The target was the large ribosomal subunit protein bL21c from Ochrophyta, or possibly one domain of it.

Target sequence: MDYAIIEASGRQYWIEPKNFININRIPIKTGSTLEIRRILFVKKEESIFIGQPYLNQFKIKATVGKHFLGPKLVVFKMKPKKKYKRKSGHRQQLSRLVINTIES

Starting nanobody, numbered sequentially along the chain: QVQLQESGGGLVQAGDSLRLSCAASGRFDSILLMGWFRQAPGKEREFVAASALRTYYADSVKGRFTISRNNAKNTVYLQMNSLKPEDTAVYYCVADVVYRTGGGVKPSEDLYWGQGTQVTVSS

Here is the predicted structure of the unmutated complex.
Amino acid sequence: MDYAIIEASGRQYWIEPKNFININRIPIKTGSTLEIRRILFVKKEESIFIGQPYLNQFKIKATVGKHFLGPKLVVFKMKPKKKYKRKSGHRQQLSRLVINTIES
Amino acid sequence: QVQLQESGGGLVQAGDSLRLSCAASGRFDSILLMGWFRQAPGKEREFVAASALRTYYADSVKGRFTISRNNAKNTVYLQMNSLKPEDTAVYYCVADVVYRTGGGVKPSEDLYWGQGTQVTVSS
Repeated sequence: MDYAIIEASGRQYWIEPKNFININRIPIKTGSTLEIRRILFVKKEESIFIGQPYLNQFKIKATVGKHFLGPKLVVFKMKPKKKYKRKSGHRQQLSRLVINTIES
Repeated sequence: QVQLQESGGGLVQAGDSLRLSCAASGRFDSILLMGWFRQAPGKEREFVAASALRTYYADSVKGRFTISRNNAKNTVYLQMNSLKPEDTAVYYCVADVVYRTGGGVKPSEDLYWGQGTQVTVSS
């Protein structure tokens, strides 16, 4: 099987053709295609390629699926003497990328 | 032809550490990559970490988890520090191997997966 490890927004993702990943929201319209160029590792056609740090000979085509909010994260800060709870909600803005192909 | 056996899962409290192990056995020449995925109930399987010539980490675990290998034992480890309730999942080992043929060496066409080990982090 083919797979790769990519970098997007300073984060690393394992990707496979016909699957998806959820990355930090990007300002690109749902349905648009894009190319991922920051590729750290590729397994393709029984060969492996390890970038130093990037593999310039490959491109990965992806389609923007949806934009959405991730799960709510709740952070509590407790002060020892004051039974004090501070609740703050945070939801990461995300974009789904559907991985189409790994091309050389 | 390759079997992966995970161990080291369990129930711990938030802030604790655990160390997972996965031993590869069977007929193969060498290991190109070993790694870890996890799946929480009702969620999709997600990448955690991988070790090849370099190491790679999902952002959610970077700085808290460390992947390492003992090549003599064909074993990968995942040291999980500062565990959080959201780390609760079944952790699966994955391996991609090379096997020796009559004409040399050939990478496997498929990834091999373990049966998984449960990690539960209570608050």

All structures and effects reported here were computed from structure predictions, and none was measured.

## Mutant 1

Asp96Glu, in CDR3, was predicted to improve binding and became the best design so far. Like the aspartate, Glu96 formed a hydrogen bond with target Tyr3 and a salt bridge with target Lys43, but its packing moved from Tyr3 to Lys43. Nearby, binder Lys106 gained a salt bridge with target Glu46, and binder Pro107 settled against Lys43. The extra methylene may have let the loop sit more favorably while retaining its charge pairing.

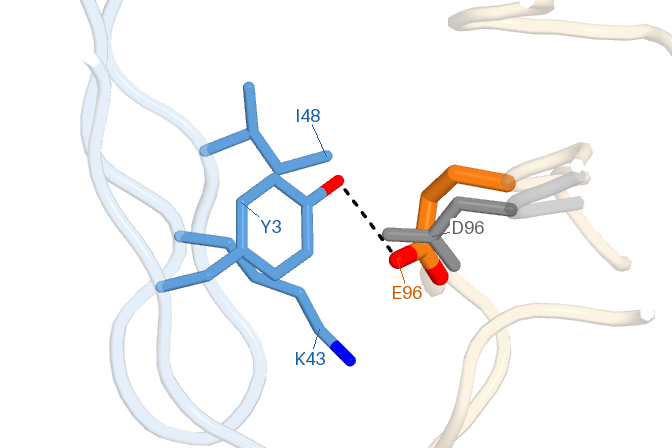
Asp96Glu is shown with target Tyr3, Lys43 and Ile48, with the old side chain gray, the new one orange and target residues blue. These views use one predicted model apiece and draw its polar contacts as dashes; some don't hold up in repeat predictions, and the text doesn't count them.

## Mutant 2

With Leu33Arg, in CDR1, binding was likely to be much poorer, and the replacement was dropped. Leu33 had rested against target Trp14 and Phe41, whereas the mutant could not be placed reliably on the target. A long, charged side chain was probably hard to accommodate on this hydrophobic patch.

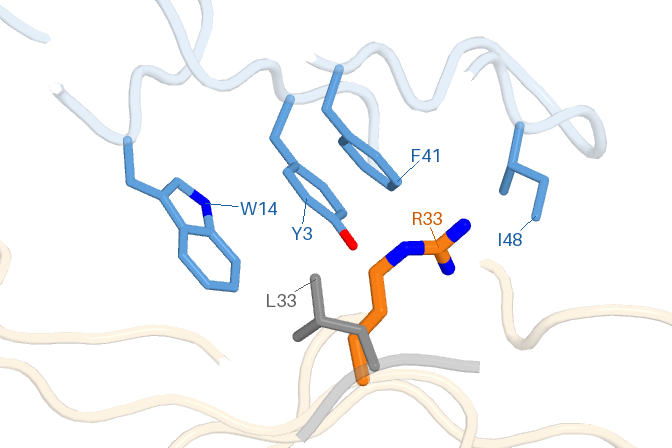
Leu33Arg is shown with target Tyr3, Trp14, Phe41 and Ile48.

## Mutant 3

Arg54Tyr + Tyr56Trp + Lys106Leu seemed to diminish predicted affinity greatly and was not retained. In CDR2, Tyr54 lay against target Ile50 but lacked the arginine's hydrogen bond to the backbone of target Gly51. Trp56 kept the tyrosine's contacts with target Ile5, Gln12 and Leu40 and added Phe41. In CDR3, Leu106 only grazed target Glu46, and the salt bridge was gone. The lost polar interactions were plausible causes, although no replacement was isolated.

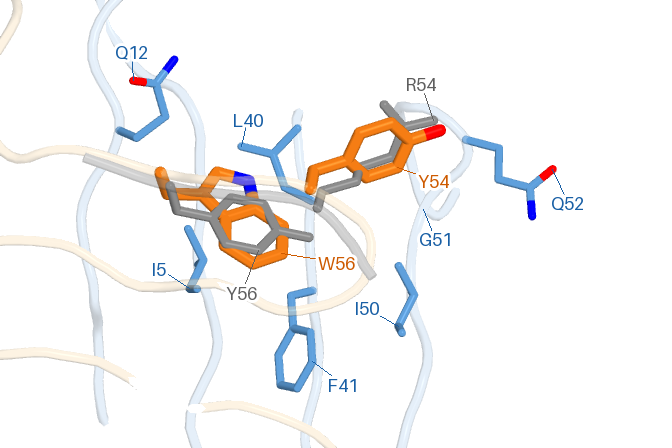
Tyr56Trp and Arg54Tyr are shown with target Ile5, Gln12, Leu40, Phe41, Ile50, Gly51 and Gln52.

## Mutant 4

Owing to Leu32Ile + Tyr56Trp + Asp110Glu, the modelled complex strengthened, and all three replacements were carried forward. Ile32, in CDR1, touched target Ile48 as the leucine had. The larger ring of Trp56 again extended its packing to target Phe41. In CDR3, Glu110 lay against target Met1, whose backbone the aspartate had hydrogen bonded. Broader hydrophobic coverage may have helped, but the gain could not be assigned to one replacement.

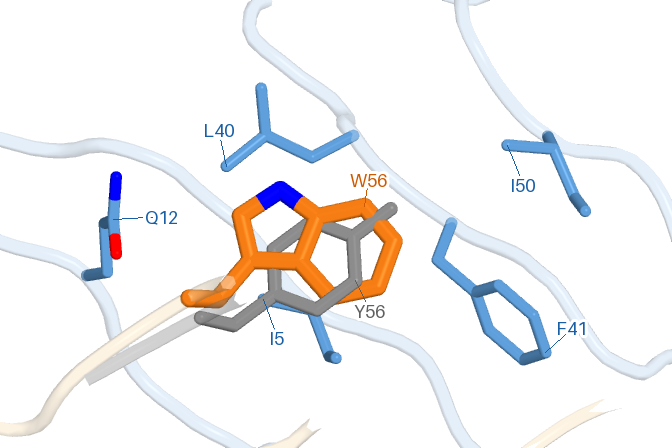
Tyr56Trp is shown with target Ile5, Gln12, Leu40, Phe41 and Ile50.

## Mutant 5

For Leu111Ile, in CDR3, computed binding was much lower, so leucine stayed. Leu111 had packed against target Met1, Tyr3 and Trp14, and the isoleucine no longer reached Trp14. Because these side chains are isomers that branch at different carbons, the result suggested a site sensitive to shape as well as hydrophobicity.

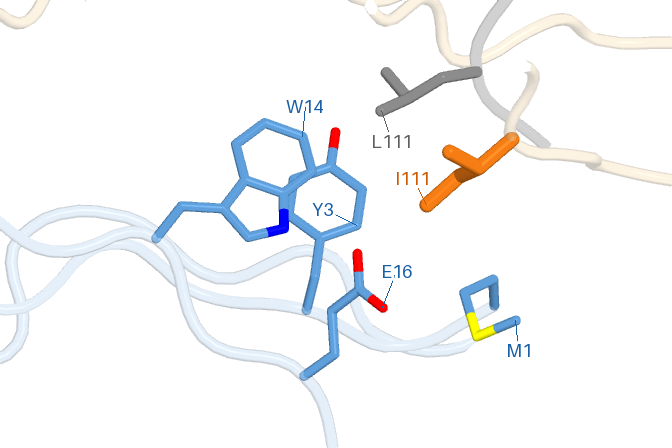
Leu111Ile is shown with target Met1, Tyr3, Trp14 and Glu16.

## Mutant 6

The Trp56Phe + Glu96Asp + Glu110Tyr mutant was predicted to lose affinity and was set aside. Phe56 met the same target residues as the tryptophan. Asp96 kept its hydrogen bond and salt bridge but no longer packed against target Lys43 or Ile48, and Tyr110 left target Met1 without finding a stable partner. Binder Pro107 and Glu109 also lost contact with Lys43. This loosening of CDR3 was consistent with the earlier preference for Glu96, although the other replacements could have contributed.

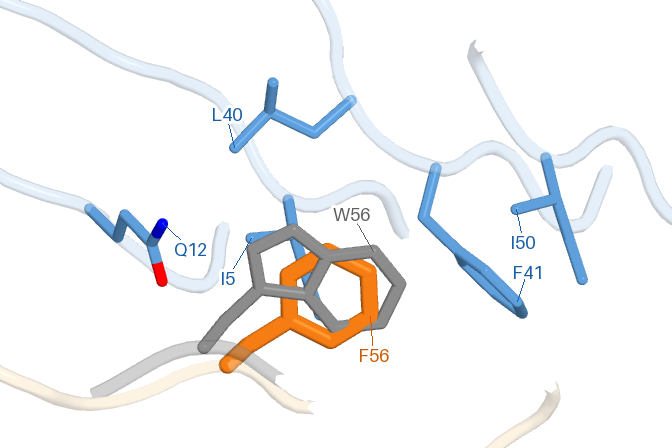
Trp56Phe is shown with target Ile5, Gln12, Leu40, Phe41 and Ile50.

## Mutant 7

With Leu53Glu, in CDR2, the nanobody was expected to bind less well, and the replacement was rejected. Glu53 preserved the leucine's packing on target Ile50 and added a hydrogen bond to target Gln52, while framework Arg45 gained a salt bridge with target Glu16. These added contacts did not explain the decline. One possibility was the cost of partly burying a carboxylate beside Ile50.

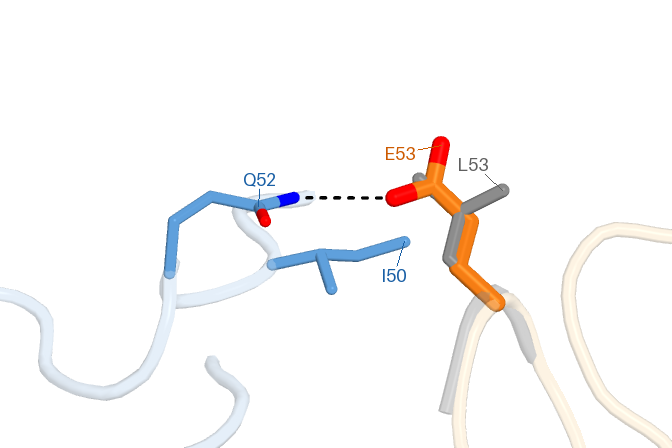
Leu53Glu is shown with target Ile50 and Gln52.

## Mutant 8

After Trp56Asn + Glu96Tyr + Lys106Tyr, binding was likely to be far poorer, and none of the replacements was kept. No dependable binding orientation emerged. The mutant lacked both the large ring that had covered target Ile5, Gln12, Leu40 and Phe41 and the binder charges that had paired with target Lys43 and Glu46. Any of these losses could have been responsible.

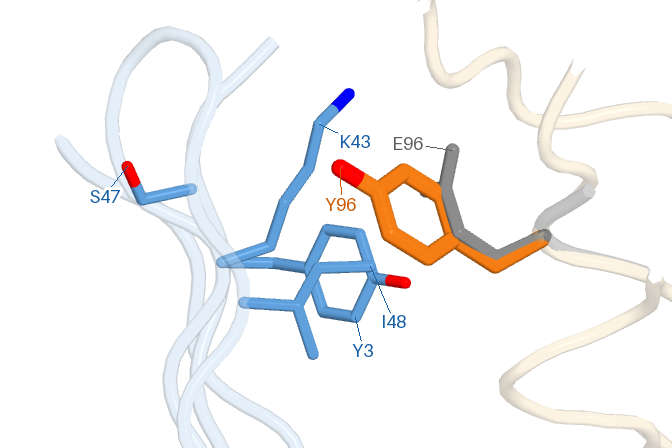
Glu96Tyr, laid onto the earlier design's pose, is shown with target Tyr3, Lys43, Ser47 and Ile48.

## Mutant 9

Asp59Pro, in CDR2, seemed to leave predicted affinity about intact, and the best design so far was unchanged. Proline could not form the aspartate's salt bridge with target Arg11, but it still lay against that residue and also touched target Tyr13. The charge pair apparently contributed little, as is common for salt bridges exposed to water.

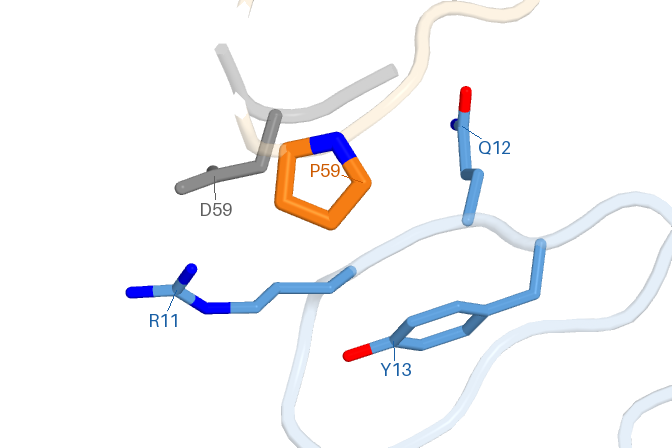
Asp59Pro is shown with target Arg11, Gln12 and Tyr13.

## Mutant 10

Owing to Leu53Gly, the modelled complex grew stronger, and this mutant became the best design so far. The leucine's contact with target Ile50 disappeared, and Gly53 made no lasting contact of its own. However, the adjacent binder residue, Ala52, now packed against target Phe41. Removing the side chain, or freeing the backbone, may have allowed CDR2 to settle closer, which glutamate at this position would not have permitted.

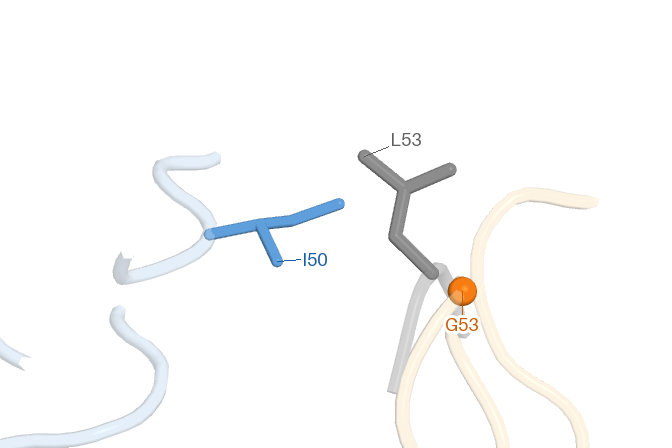
Leu53Gly is shown with target Ile50.

## Mutant 11

For Ala52Val, predicted binding was much lower, and alanine was retained. Val52 still touched target Phe41, but binder Arg54 lost its hydrogen bond to the backbone of target Gly51 and its packing on target Pro53. Binder Ser108 also lost a backbone hydrogen bond with target Lys43. The branched side chain probably acted as a wedge where there was room for little more than a methyl group.

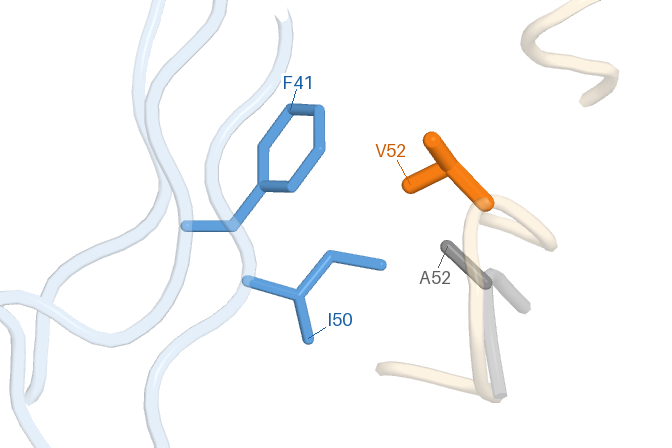
Ala52Val is shown with target Phe41 and Ile50.

## Mutant 12

The Leu111Asp mutant was predicted to lose much of its affinity and was discarded. Asp111 touched only target Met1, giving up Tyr3 and Trp14. Binder Glu109 lost its backbone hydrogen bonds with target Met1 and Lys43 and came close to the like-charged target Glu46, while binder Glu110 left Met1. New contacts from binder Lys62 to target Gly10 and binder Pro107 to target Ser47 did not compensate. A short, charged side chain appeared unable to anchor this end of CDR3.

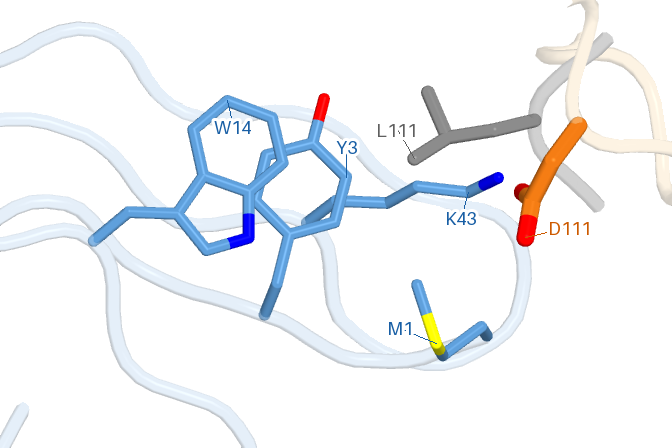
Leu111Asp is shown with target Met1, Tyr3, Trp14 and Lys43.

## Mutant 13

With Asp59Tyr, the nanobody was expected to bind about equally well, so the aspartate remained. Tyr59 lay against target Arg11 without a salt bridge. Contacts between framework Glu44 and target Phe20, and between binder Glu110 and target Met1, also lapsed. The tolerance of a bulky ring suggested ample room around position 59.

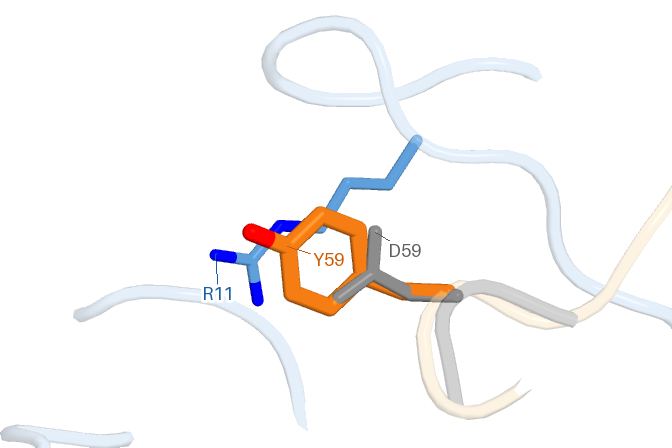
Asp59Tyr is shown with target Arg11.

## Mutant 14

With Tyr57Lys + Lys106Arg + Glu109Gly, binding was likely to be much poorer, and the set was not adopted. The nanobody shifted on the target. In CDR2, Lys57 lacked the tyrosine's backbone hydrogen bond with target Gln12. Arg106 failed to pair with target Glu46 despite its positive charge. Gly109 lost the backbone hydrogen bonds with target Met1 and Lys43 and merely brushed target Tyr13 and Trp14. Binder Pro107 and Glu44 also lost their packing. Glycine may have made CDR3 too flexible, but the individual effects could not be separated.

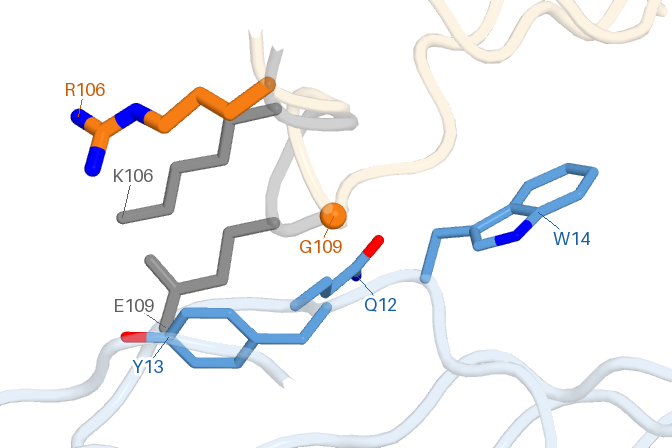
Glu109Gly and Lys106Arg are shown with target Gln12, Tyr13 and Trp14, with the old binder laid onto the new pose.

## Mutant 15

Asp59Ser seemed to leave computed affinity essentially unchanged and was not carried forward. Ser59 touched target Arg11 without the charge pair, and the contacts of binder Glu44 with target Phe20 and binder Glu110 with target Met1 again lapsed. Since proline, tyrosine and serine all performed like aspartate, neither charge nor size appeared to matter much here.

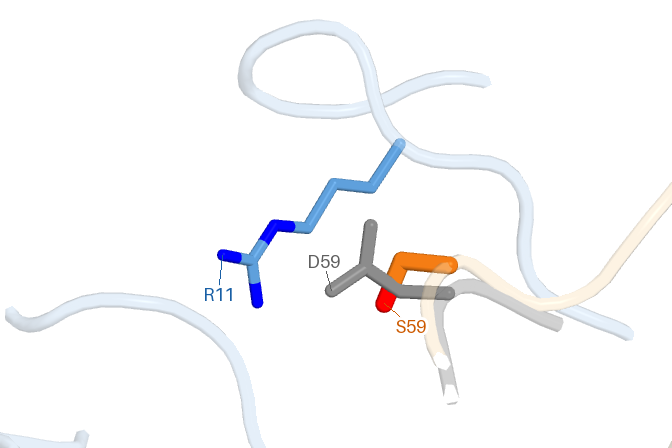
Asp59Ser is shown with target Arg11.

## Mutant 16

Owing to Glu96Met, the predicted complex weakened sharply, and glutamate was kept. The mutant had no well-defined position on the target. Methionine is similar in length to glutamate but lacks the carboxylate that had engaged target Tyr3 and Lys43. Together with the comparison to aspartate, this implied that position 96 needed both negative charge and reach.

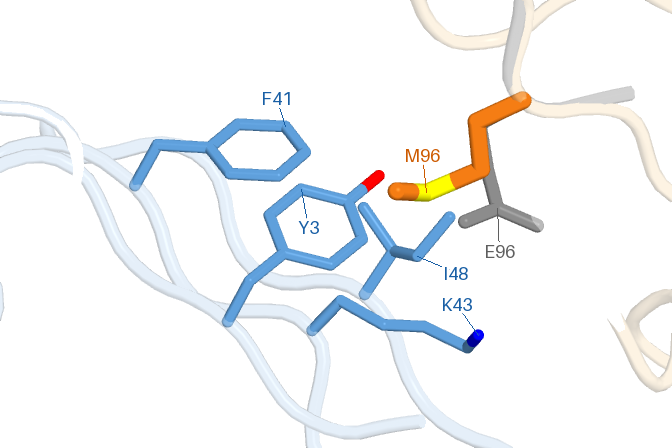
Glu96Met, laid onto the earlier design's pose, is shown with target Tyr3, Phe41, Lys43 and Ile48.

## Mutant 17

For Lys106Asp, modelled binding was far lower, and lysine stayed. The salt bridge with target Glu46 was lost, and Asp106 found no stable partner, probably because like charges repel. Binder Glu96 lost contact with target Ile48, binder Glu109 with target Lys43, and framework Glu44 with target Phe20, whereas binder Lys62 gained a hydrogen bond to the backbone of target Gly10. The lysine therefore seemed to help hold CDR3 in place.

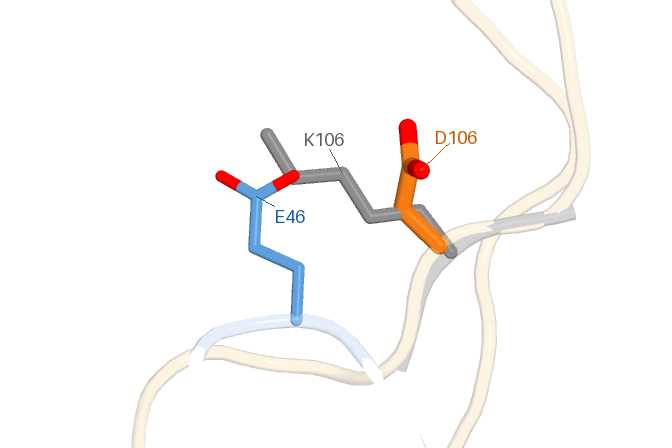
Lys106Asp is shown with target Glu46.

## Mutant 18

The Leu111Glu mutant was predicted to lose affinity and was not kept. Glu111 retained packing on target Tyr3 but not on Met1 or Trp14. As with Asp111, binder Glu110 left Met1, binder Glu109 approached target Glu46, and binder Lys62 and Pro107 gained contacts. Here, however, the backbone hydrogen bonds of Glu109 survived, which may explain why the decline was milder than with aspartate.

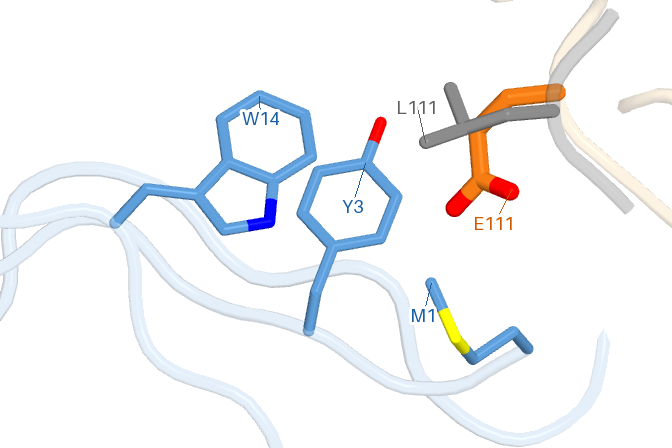
Leu111Glu is shown with target Met1, Tyr3 and Trp14.

## Mutant 19

With Leu111Trp, the nanobody was expected to bind much less well, and the replacement was rejected. Trp111 kept the leucine's contacts with target Met1, Tyr3 and Trp14 and also reached target Glu16, so lost contacts could not account for the result. The indole may have crowded the site. Taken together, the replacements at position 111 pointed to a close fit for the size, shape and nonpolar character of leucine.

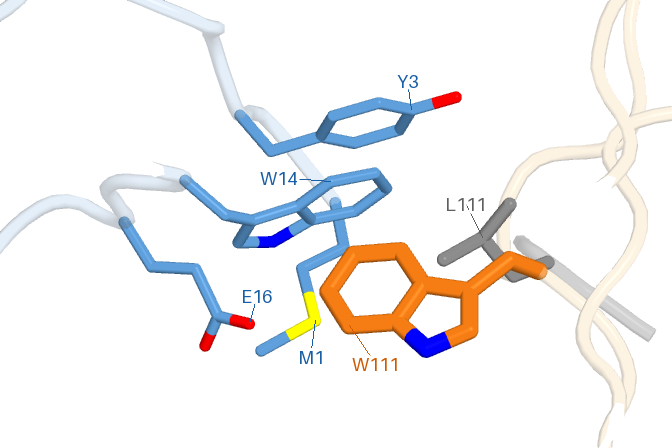
Leu111Trp is shown with target Met1, Tyr3, Trp14 and Glu16.

## Final design and target preferences

The best design overall was mutant 10, which carried Leu32Ile + Leu53Gly + Tyr56Trp + Asp96Glu + Asp110Glu. It was predicted to bind far better than the starting nanobody, and its interface was modelled with confidence.

Final sequence: QVQLQESGGGLVQAGDSLRLSCAASGRFDSIILMGWFRQAPGKEREFVAASAGRTWYADSVKGRFTISRNNAKNTVYLQMNSLKPEDTAVYYCVAEVVYRTGGGVKPSEELYWGQGTQVTVSS

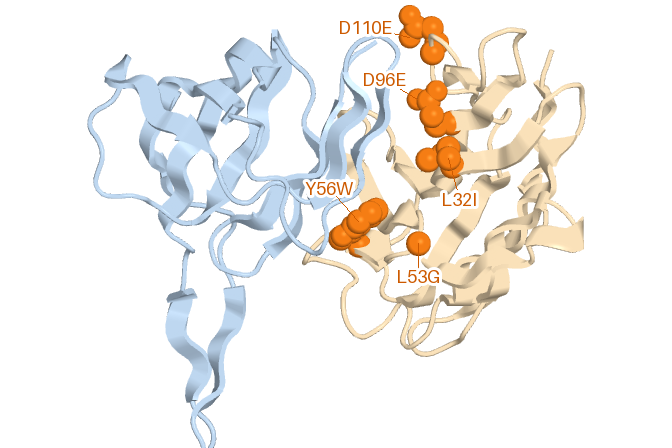
The whole final complex is shown with the target pale blue, the binder pale orange and side chains that differ from the start as orange spheres.

The predictions favored well-fitted nonpolar side chains on the target's hydrophobic strand surface. Binder Leu33 covered target Trp14 and Phe41, and binder Leu111 covered target Met1, Tyr3 and Trp14, with framework Phe37 and Phe47 also against Trp14. An aromatic residue at binder position 56 spanned target Ile5, Gln12, Leu40 and Phe41, although the benefit of tryptophan, like that of Ile32 and Glu110, was never isolated. Beside it, small residues were preferred, with alanine at position 52 and glycine at 53.

The predictions also favored complementary charges in CDR3: glutamate at position 96 for target Tyr3 and Lys43, and lysine at 106 for target Glu46. Backbone hydrogen bonds from binder Ser108 and Glu109 supported this arrangement. By contrast, binder position 59 accepted every replacement tried, despite the loss of its salt bridge with target Arg11.

The changes to avoid, according to the predictions, were arginine at binder position 33, added bulk at 52, glutamate at 53, loss of the carboxylate at 96, charge reversal at 106, and acidic, larger or differently branched side chains at 111.